Designing a nanobody against a Methanothrix glutaredoxin-like protein

The starting design is a nanobody that sits across a helix and the neighbouring loop and strand of its target, a glutaredoxin-like protein from Methanothrix. All structures and effects on binding described here are computed predictions, not laboratory measurements.

Target sequence: MVYRVYSTKSCPKCEQLKAALVKAGIAFENIDMGTPEALTELRINGVFTLSAPVLQEEDNFYTLEDLFSGDNLRDLAGILKG

Starting nanobody: EVQLVESGGGLVQPGGSLRLSCAASGFDDDIYISGWFRQAPGQEREFVALIFSSGGFTDYSDSARGRFTISRDNAKNTVYLQMNSLKPEDTGVYFCAADEGAPGDGPGPYMYWGQGTQVTVSS

Computed backbone of the complex, before any changes:
Amino acid sequence: MVYRVYSTKSCPKCEQLKAALVKAGIAFENIDMGTPEALTELRINGVFTLSAPVLQEEDNFYTLEDLFSGDNLRDLAGILKG
Amino acid sequence: EVQLVESGGGLVQPGGSLRLSCAASGFDDDIYISGWFRQAPGQEREFVALIFSSGGFTDYSDSARGRFTISRDNAKNTVYLQMNSLKPEDTGVYFCAADEGAPGDGPGPYMYWGQGTQVTVSS
């Protein structure tokens, strides 16, 4: 199972997401969302947001709005069960 | 050469306290995230606590919350785990982990791990 977190520096919501993955024992790759390569990969997969974080689980992409309700991280159990 | 060196482990009675330290050296960049994990014999390594350096955000496993406190001294490049109200099920080898980069590098959130320090809680 491949997990990637597209994130930026100084991003409290990115930290919350990463903490949740660590607590769940899920290894993930950190991707700098500010690079042309990362933005191209997101665009190819139909993800046009400029807001971090974005979580990738295999070929599934979850945006900030999918992951958070306001400032609160949603329950990821439904996402991680895929 | 990057090193994480744990200390402070030992034998303690139930209800007792220990303070673990993790001294970091040899990092080229600032440490971004640090954590404590533990492993009992025959068990998988399990998460205990984490701390992000920039904002000081912390989180804990359910078993640690309310009893353990992770903290960081940035000037000493050292992370602490204060363990109170210790129970026999807290027995295990405690590992410090850290990574300097976010975002952009490598697999997983933790590139570097310490050697571990033994914590034994027994009557």

Numbering is sequential along each chain and follows no antibody scheme. The binder's CDR2 covers the target helix: Phe52 and Ser54 meet Glu15, Phe57 lies against Gln16 and Ala19, Leu50 against Ala19 and Val22, and Asp59 forms a salt bridge with Lys23. Framework Phe47 touches target Val22 and Lys23, and that lysine also bonds to the backbone of binder Tyr60 and sits near the like-charged Arg65. In CDR1, Tyr32 hydrogen-bonds to target Lys18. In CDR3, Gly104 and Gly108 pair with the backbone of target Asn30 and Phe28, while Pro109 and Tyr110 rest on Val22.

The first step changes binder Asp105, which only grazes target Asn30, to Gly. Compared with the starting design, does this version have improved predicted binding? No, it is on a par, and the substitution is not kept. Glycine also just brushes Asn30, suggesting that the acidic side chain contributes little.

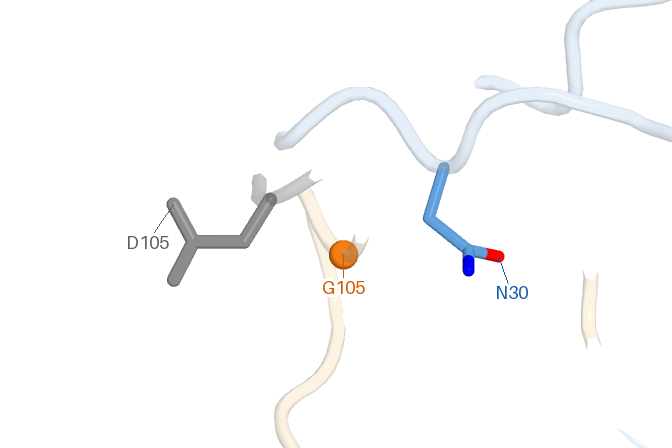
Asp105 to Gly near target Asn30, with the old side chain in gray, the new residue in orange and the target's residues in blue. Each close-up shows one of several predicted models, with close polar atoms joined by dashes; some don't hold up in repeat predictions, and the text doesn't count them.

Binder Phe57 lies against Gln16 and Ala19 on the target helix. What is the predicted effect of Phe57 to Arg on binding? Strongly negative, so Phe57 stays. The variant cannot be placed reliably on the target. A flexible, charged side chain is probably a poor replacement for a flat ring beside the methyl group of Ala19.

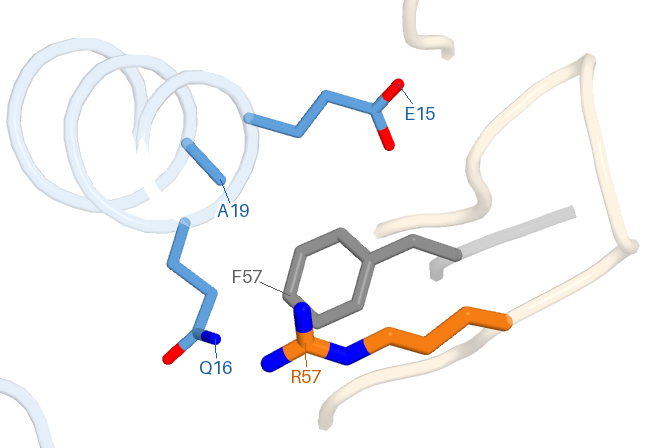
Phe57 to Arg, with target Glu15, Gln16 and Ala19.

Binder Gly108 shares a backbone hydrogen bond with target Phe28. Does Gly108 to Gln reduce the modelled affinity? Yes, it seems to decrease, and the substitution is dropped. Glutamine leans on target Asn30, but the backbone bond is gone. Binder Phe57 also loses Ala19, and Pro109 loses Val22 and Phe28. Accommodating this particular polar side chain seems to unsettle the surrounding fit.

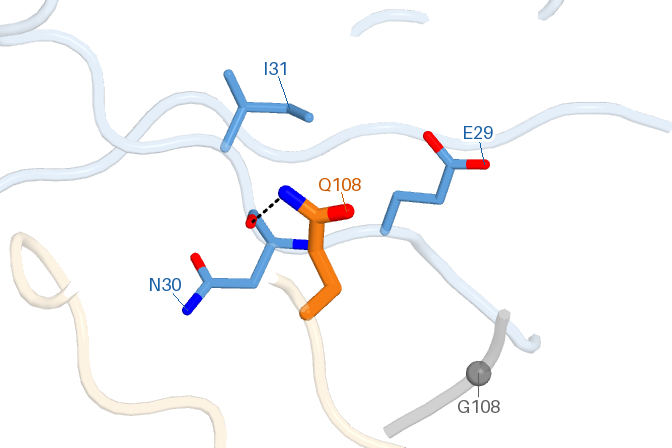
Gly108 to Gln, with the old binder overlaid on the new pose beside target Glu29, Asn30 and Ile31.

The next step combines Asp105 to Gly, Pro107 to Tyr and Gly108 to Leu. Binder Asp105 and Pro107 scarcely reach target Asn30 and Phe28 respectively, while Gly108 has its backbone bond to Phe28. Should we expect a boost in binding? Yes, a boost is predicted, and this becomes the best design so far.

Tyr107 lies against target Phe28 and Glu29 and hydrogen-bonds to the latter. Leu108 keeps the backbone bond and adds side-chain contact with Phe28. The backbones of binder Gly101 and Ala102 now bond to target Asn30, and Pro109 trades Phe28 for Ala27. Better nonpolar cover for Phe28 is a plausible reason for the gain, though no single substitution can take the credit.

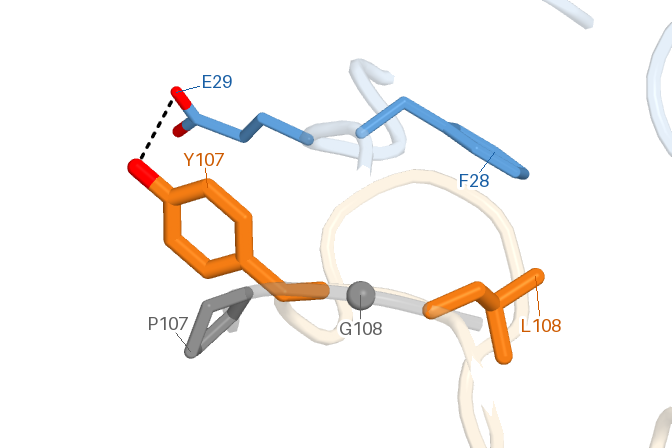
Gly108 to Leu and Pro107 to Tyr, with target Phe28 and Glu29.

Binder Ile33 makes only glancing contact with target Val22, while Phe52 now rests on Glu15 and Lys18. What happens to binding with Ile33 to Val and Phe52 to Leu? It is predicted to get much weaker, and neither is kept. No dependable pose emerges. Both side chains shrink, and losing the ring against the helix may matter, but this step cannot separate the two effects.

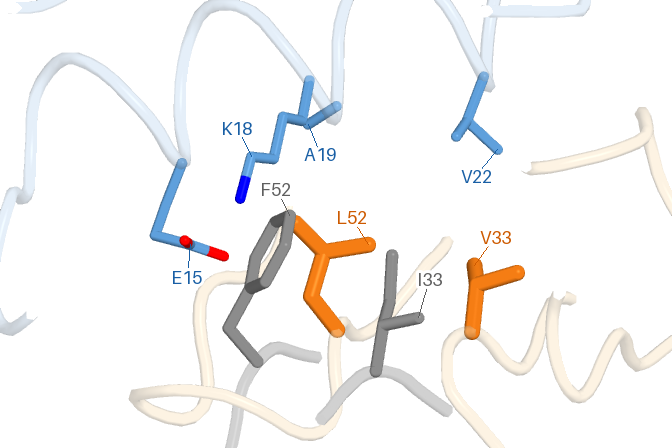
Phe52 to Leu and Ile33 to Val, with target Glu15, Lys18, Ala19 and Val22.

Binder Gly55 sits at the edge of contact with target Glu15. Does Gly55 to Ser push the predicted affinity up or down? Up, and Ser55 joins the best design so far. The serine hydrogen-bonds to Glu15. A small hydroxyl donor suits a carboxylate, so this bond probably explains the gain.

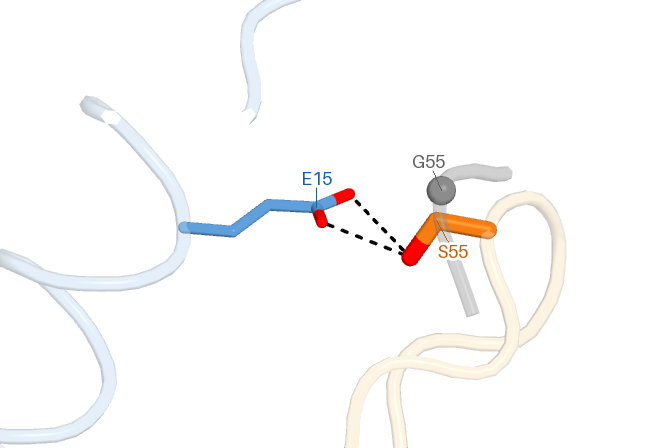
Gly55 to Ser, with target Glu15.

Binder Phe52 rests on target Glu15, and Tyr107 on Phe28 and Glu29. Compared with the best design so far, does a version with Phe52 to Asn and Tyr107 to Asn bind better in the model? No, predicted binding declines sharply, and both are discarded. The complex is too uncertain to assign contacts. Exchanging aromatic rings for small amides presumably removes useful surface at one or both sites.

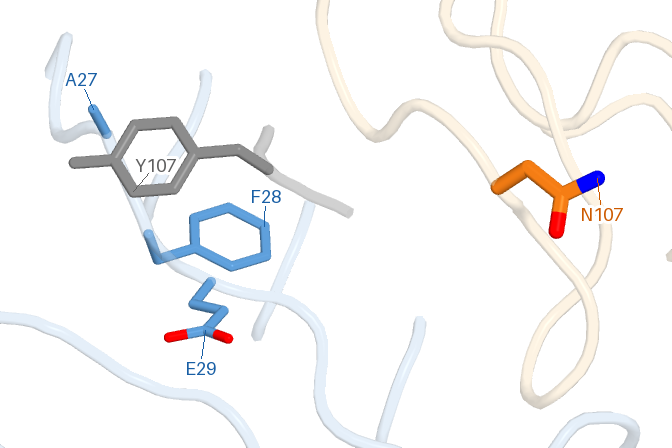
Tyr107 to Asn, overlaid on the earlier pose beside target Ala27, Phe28 and Glu29.

Another step makes Phe52 to His, Asp59 to Trp and Leu108 to Tyr, at binder positions that engage target Glu15, Lys23 and Phe28 respectively. What is the computed effect on binding? Negative by a wide margin, so none carries forward. The variant finds no convincing placement. Tryptophan cannot make the salt bridge of Asp59, but any of the substitutions could be responsible.

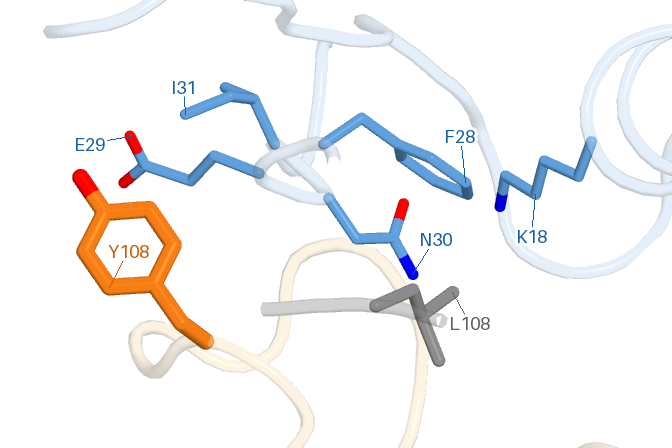
Leu108 to Tyr, overlaid on the earlier pose beside target Lys18 and Phe28 through Ile31.

In CDR3, the backbone of Ala102 bonds to target Asn30, Tyr107 covers Phe28 and Glu29, and Leu108 both touches and bonds to Phe28. Do Ala102 to Ser, Tyr107 to Val and Leu108 to Gly together reduce affinity? No, predicted affinity seems steady, and the best design so far stands.

Val107 hardly reaches the target and Gly108 gives up the side-chain contact, but the backbone bonds at 102 and 108 survive, and binder Tyr32 settles against target Lys18. Large side chains at 107 and 108 therefore look dispensable in this combination, perhaps because the backbone pairing holds.

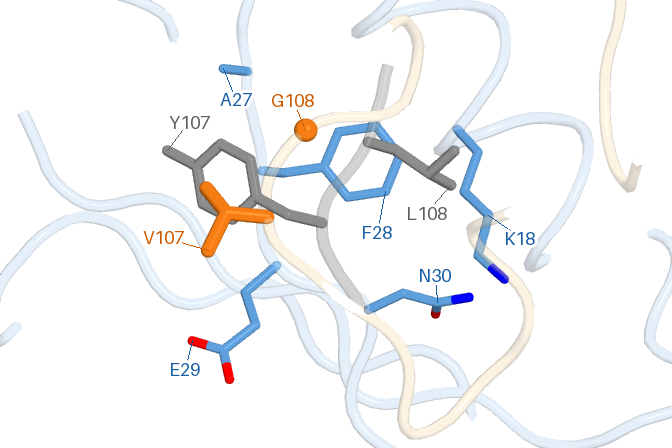
Leu108 to Gly and Tyr107 to Val, with target Lys18 and Ala27 through Asn30.

Binder Gly104 pairs with the backbone of target Asn30. Should we expect Gly104 to His to boost binding? No, expect essentially no change, and Gly104 stays. Histidine loses the backbone bond but lies against target Ile31 and Asp32, so the new contact may offset the loss.

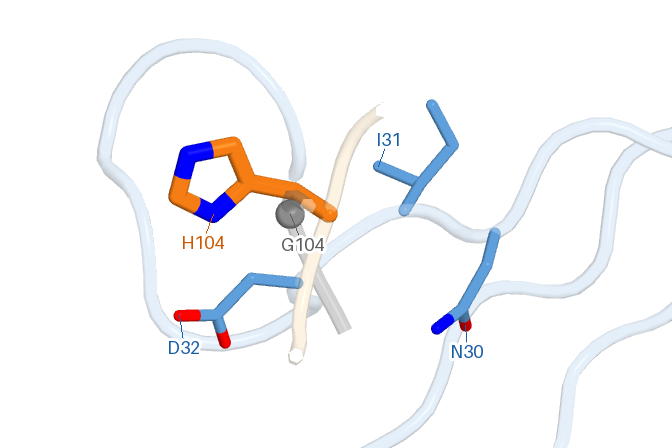
Gly104 to His, with target Asn30, Ile31 and Asp32.

The ring of binder Phe52 still rests on target Glu15. Does Phe52 to Asn, on its own, push the modelled affinity up or down? Far down, and it is not kept. There is no trustworthy pose, so this substitution is damaging even with Tyr107 intact. A short amide probably cannot cover the helix surface as the ring does.

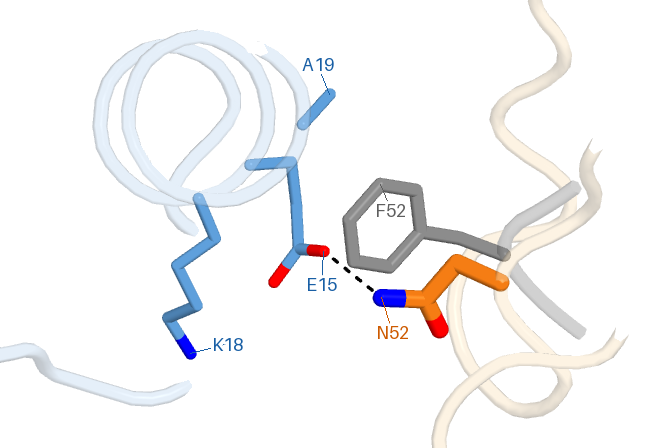
Phe52 to Asn, with target Glu15, Lys18 and Ala19.

Phe52 to Tyr adds a hydroxyl to that same binder ring beside target Glu15. Does this version improve on the predicted binding of the best design so far? No, it declines greatly, so Phe52 remains. Tyrosine still lies against Glu15 and even hydrogen-bonds to its backbone, so the contacts do not explain the result. The site may favor both the exact size and the nonpolar character of phenylalanine.

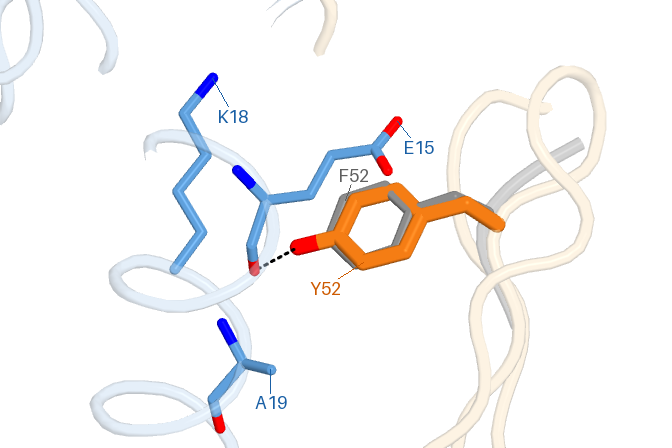
Phe52 to Tyr, with target Glu15, Lys18 and Ala19.

By now binder Ser54 has no consistent contact with the target, while Tyr107 lies against Phe28 and Glu29. What is the predicted effect of Ser54 to Ala with Tyr107 to Ile? Positive. Both enter the best design so far. Ala54 also lacks a lasting contact, and Ile107 only skims target Ala27 and Phe28, so the contacts offer no explanation. An effect on loop shape is possible, but neither substitution is tested alone.

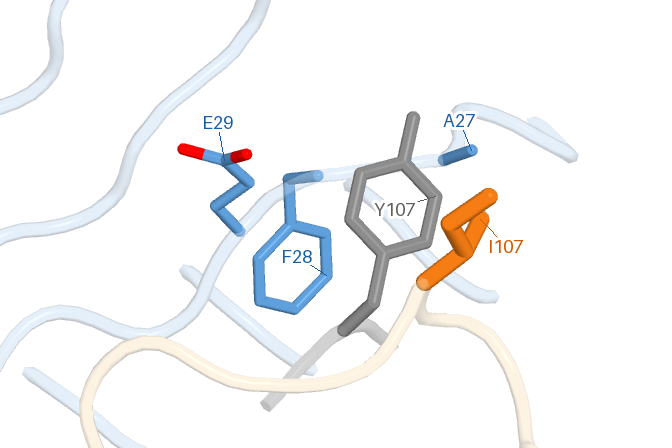
Tyr107 to Ile, with target Ala27, Phe28 and Glu29.

Binder Phe52 touches target Glu15, Pro103 touches Asp32, and Pro109 touches Val22 and Ala27. What happens with Phe52 to Lys, Pro103 to Asn and Pro109 to Val? Predicted binding gets far weaker, and all are set aside. The model settles on no clear arrangement. Losing Phe52 could be enough, though replacing the rigid prolines may also loosen CDR3.

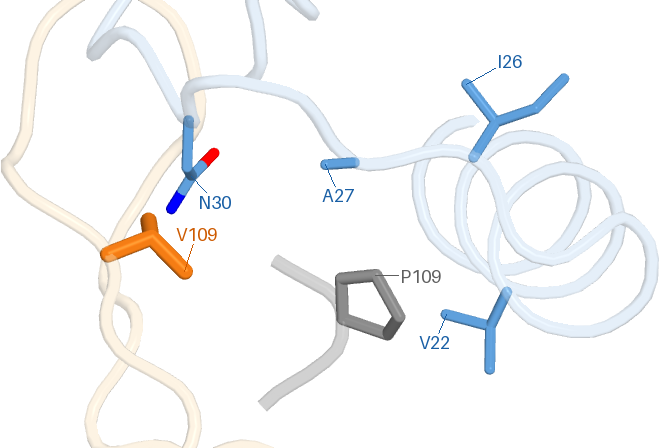
Pro109 to Val, overlaid on the earlier pose beside target Val22, Ile26, Ala27 and Asn30.

Binder Leu50 covers target Ala19 and Val22, and Ser55 bonds to Glu15. Should we expect Leu50 to Thr with Ser55 to Thr to boost binding? No, expect a large decline, and neither is retained.

Thr55 keeps the bond and also presses against Glu15, but Thr50 loses Val22 and only brushes Ala19. Binder Asp59 lets go of target Lys23, which pairs with binder Asp62 instead, and Phe52 gains contact with target Lys18 and Ala19. The lost nonpolar cover and the rearranged salt bridge are likely causes, although the substitutions are not separated.

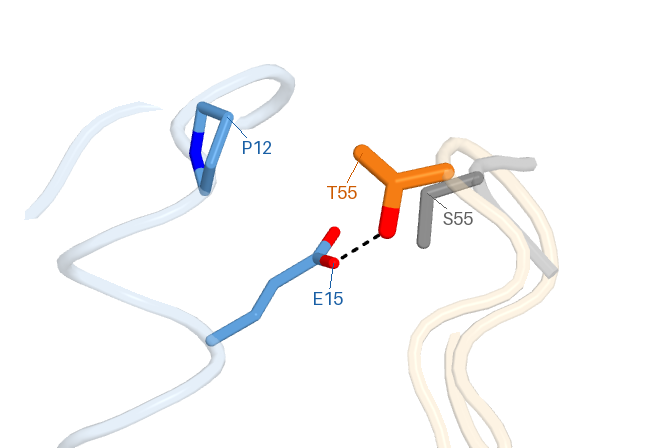
Ser55 to Thr, with target Pro12 and Glu15.

Binder Asp59 lies against target Lys23 and forms a salt bridge with it. Does Asp59 to Phe reduce the predicted affinity? Yes, it seems to fall steeply, so Asp59 stays. Phenylalanine finds no stable partner and the binder shifts. Binder Tyr60 loses its backbone bond to Lys23, Leu108 its side-chain contact with Phe28, and Pro109 its contact with Val22. The charge pair probably helps hold the whole nanobody in position.

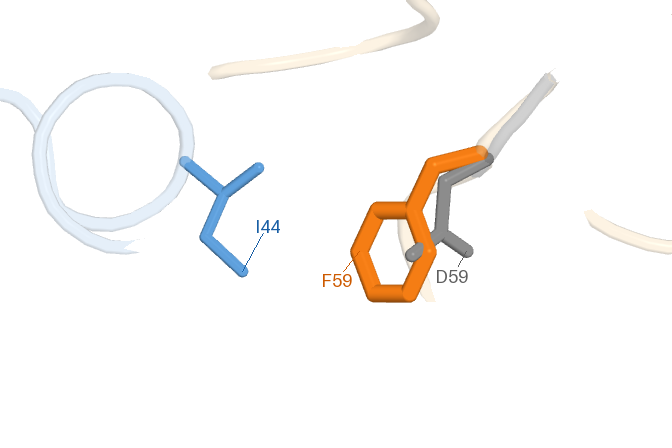
Asp59 to Phe, with the old binder overlaid on the new pose and target Ile44 drawn.

The best design overall carries Ser54 to Ala, Gly55 to Ser, Asp105 to Gly, Pro107 to Ile and Gly108 to Leu. It is predicted to bind far better than the starting design, and its interface is modelled with confidence.

Final nanobody: EVQLVESGGGLVQPGGSLRLSCAASGFDDDIYISGWFRQAPGQEREFVALIFSASGFTDYSDSARGRFTISRDNAKNTVYLQMNSLKPEDTGVYFCAADEGAPGGGILPYMYWGQGTQVTVSS

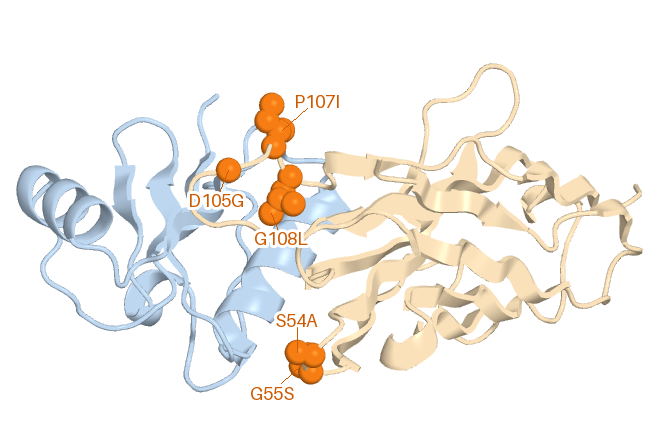
The whole final complex, with the target in pale blue, the binder in pale orange and side chains that differ from the start as orange spheres.

Against this target, the predictions favor a closely fitted CDR2 over the helix. They favor phenylalanine at binder position 52, where every variant with a replacement fares far worse, even tyrosine. They also favor a small hydrogen-bond donor at 55 for target Glu15, a nonpolar ring at 57 beside Gln16, and an acidic residue at 59 for Lys23. Binder Leu50 appears to matter as part of the nonpolar cover it forms over target Val22 with Phe47, Pro109 and Tyr110.

CDR3 is more tolerant. There the predictions favor keeping the backbone bond from position 108 to target Phe28, which glycine and leucine both allow, while positions 104, 105 and 107 each accept quite different residues. The changes to avoid are replacing Phe52, putting arginine at 57 or glutamine at 108, exchanging Asp59 for an aromatic residue and, probably, making position 50 smaller and more polar.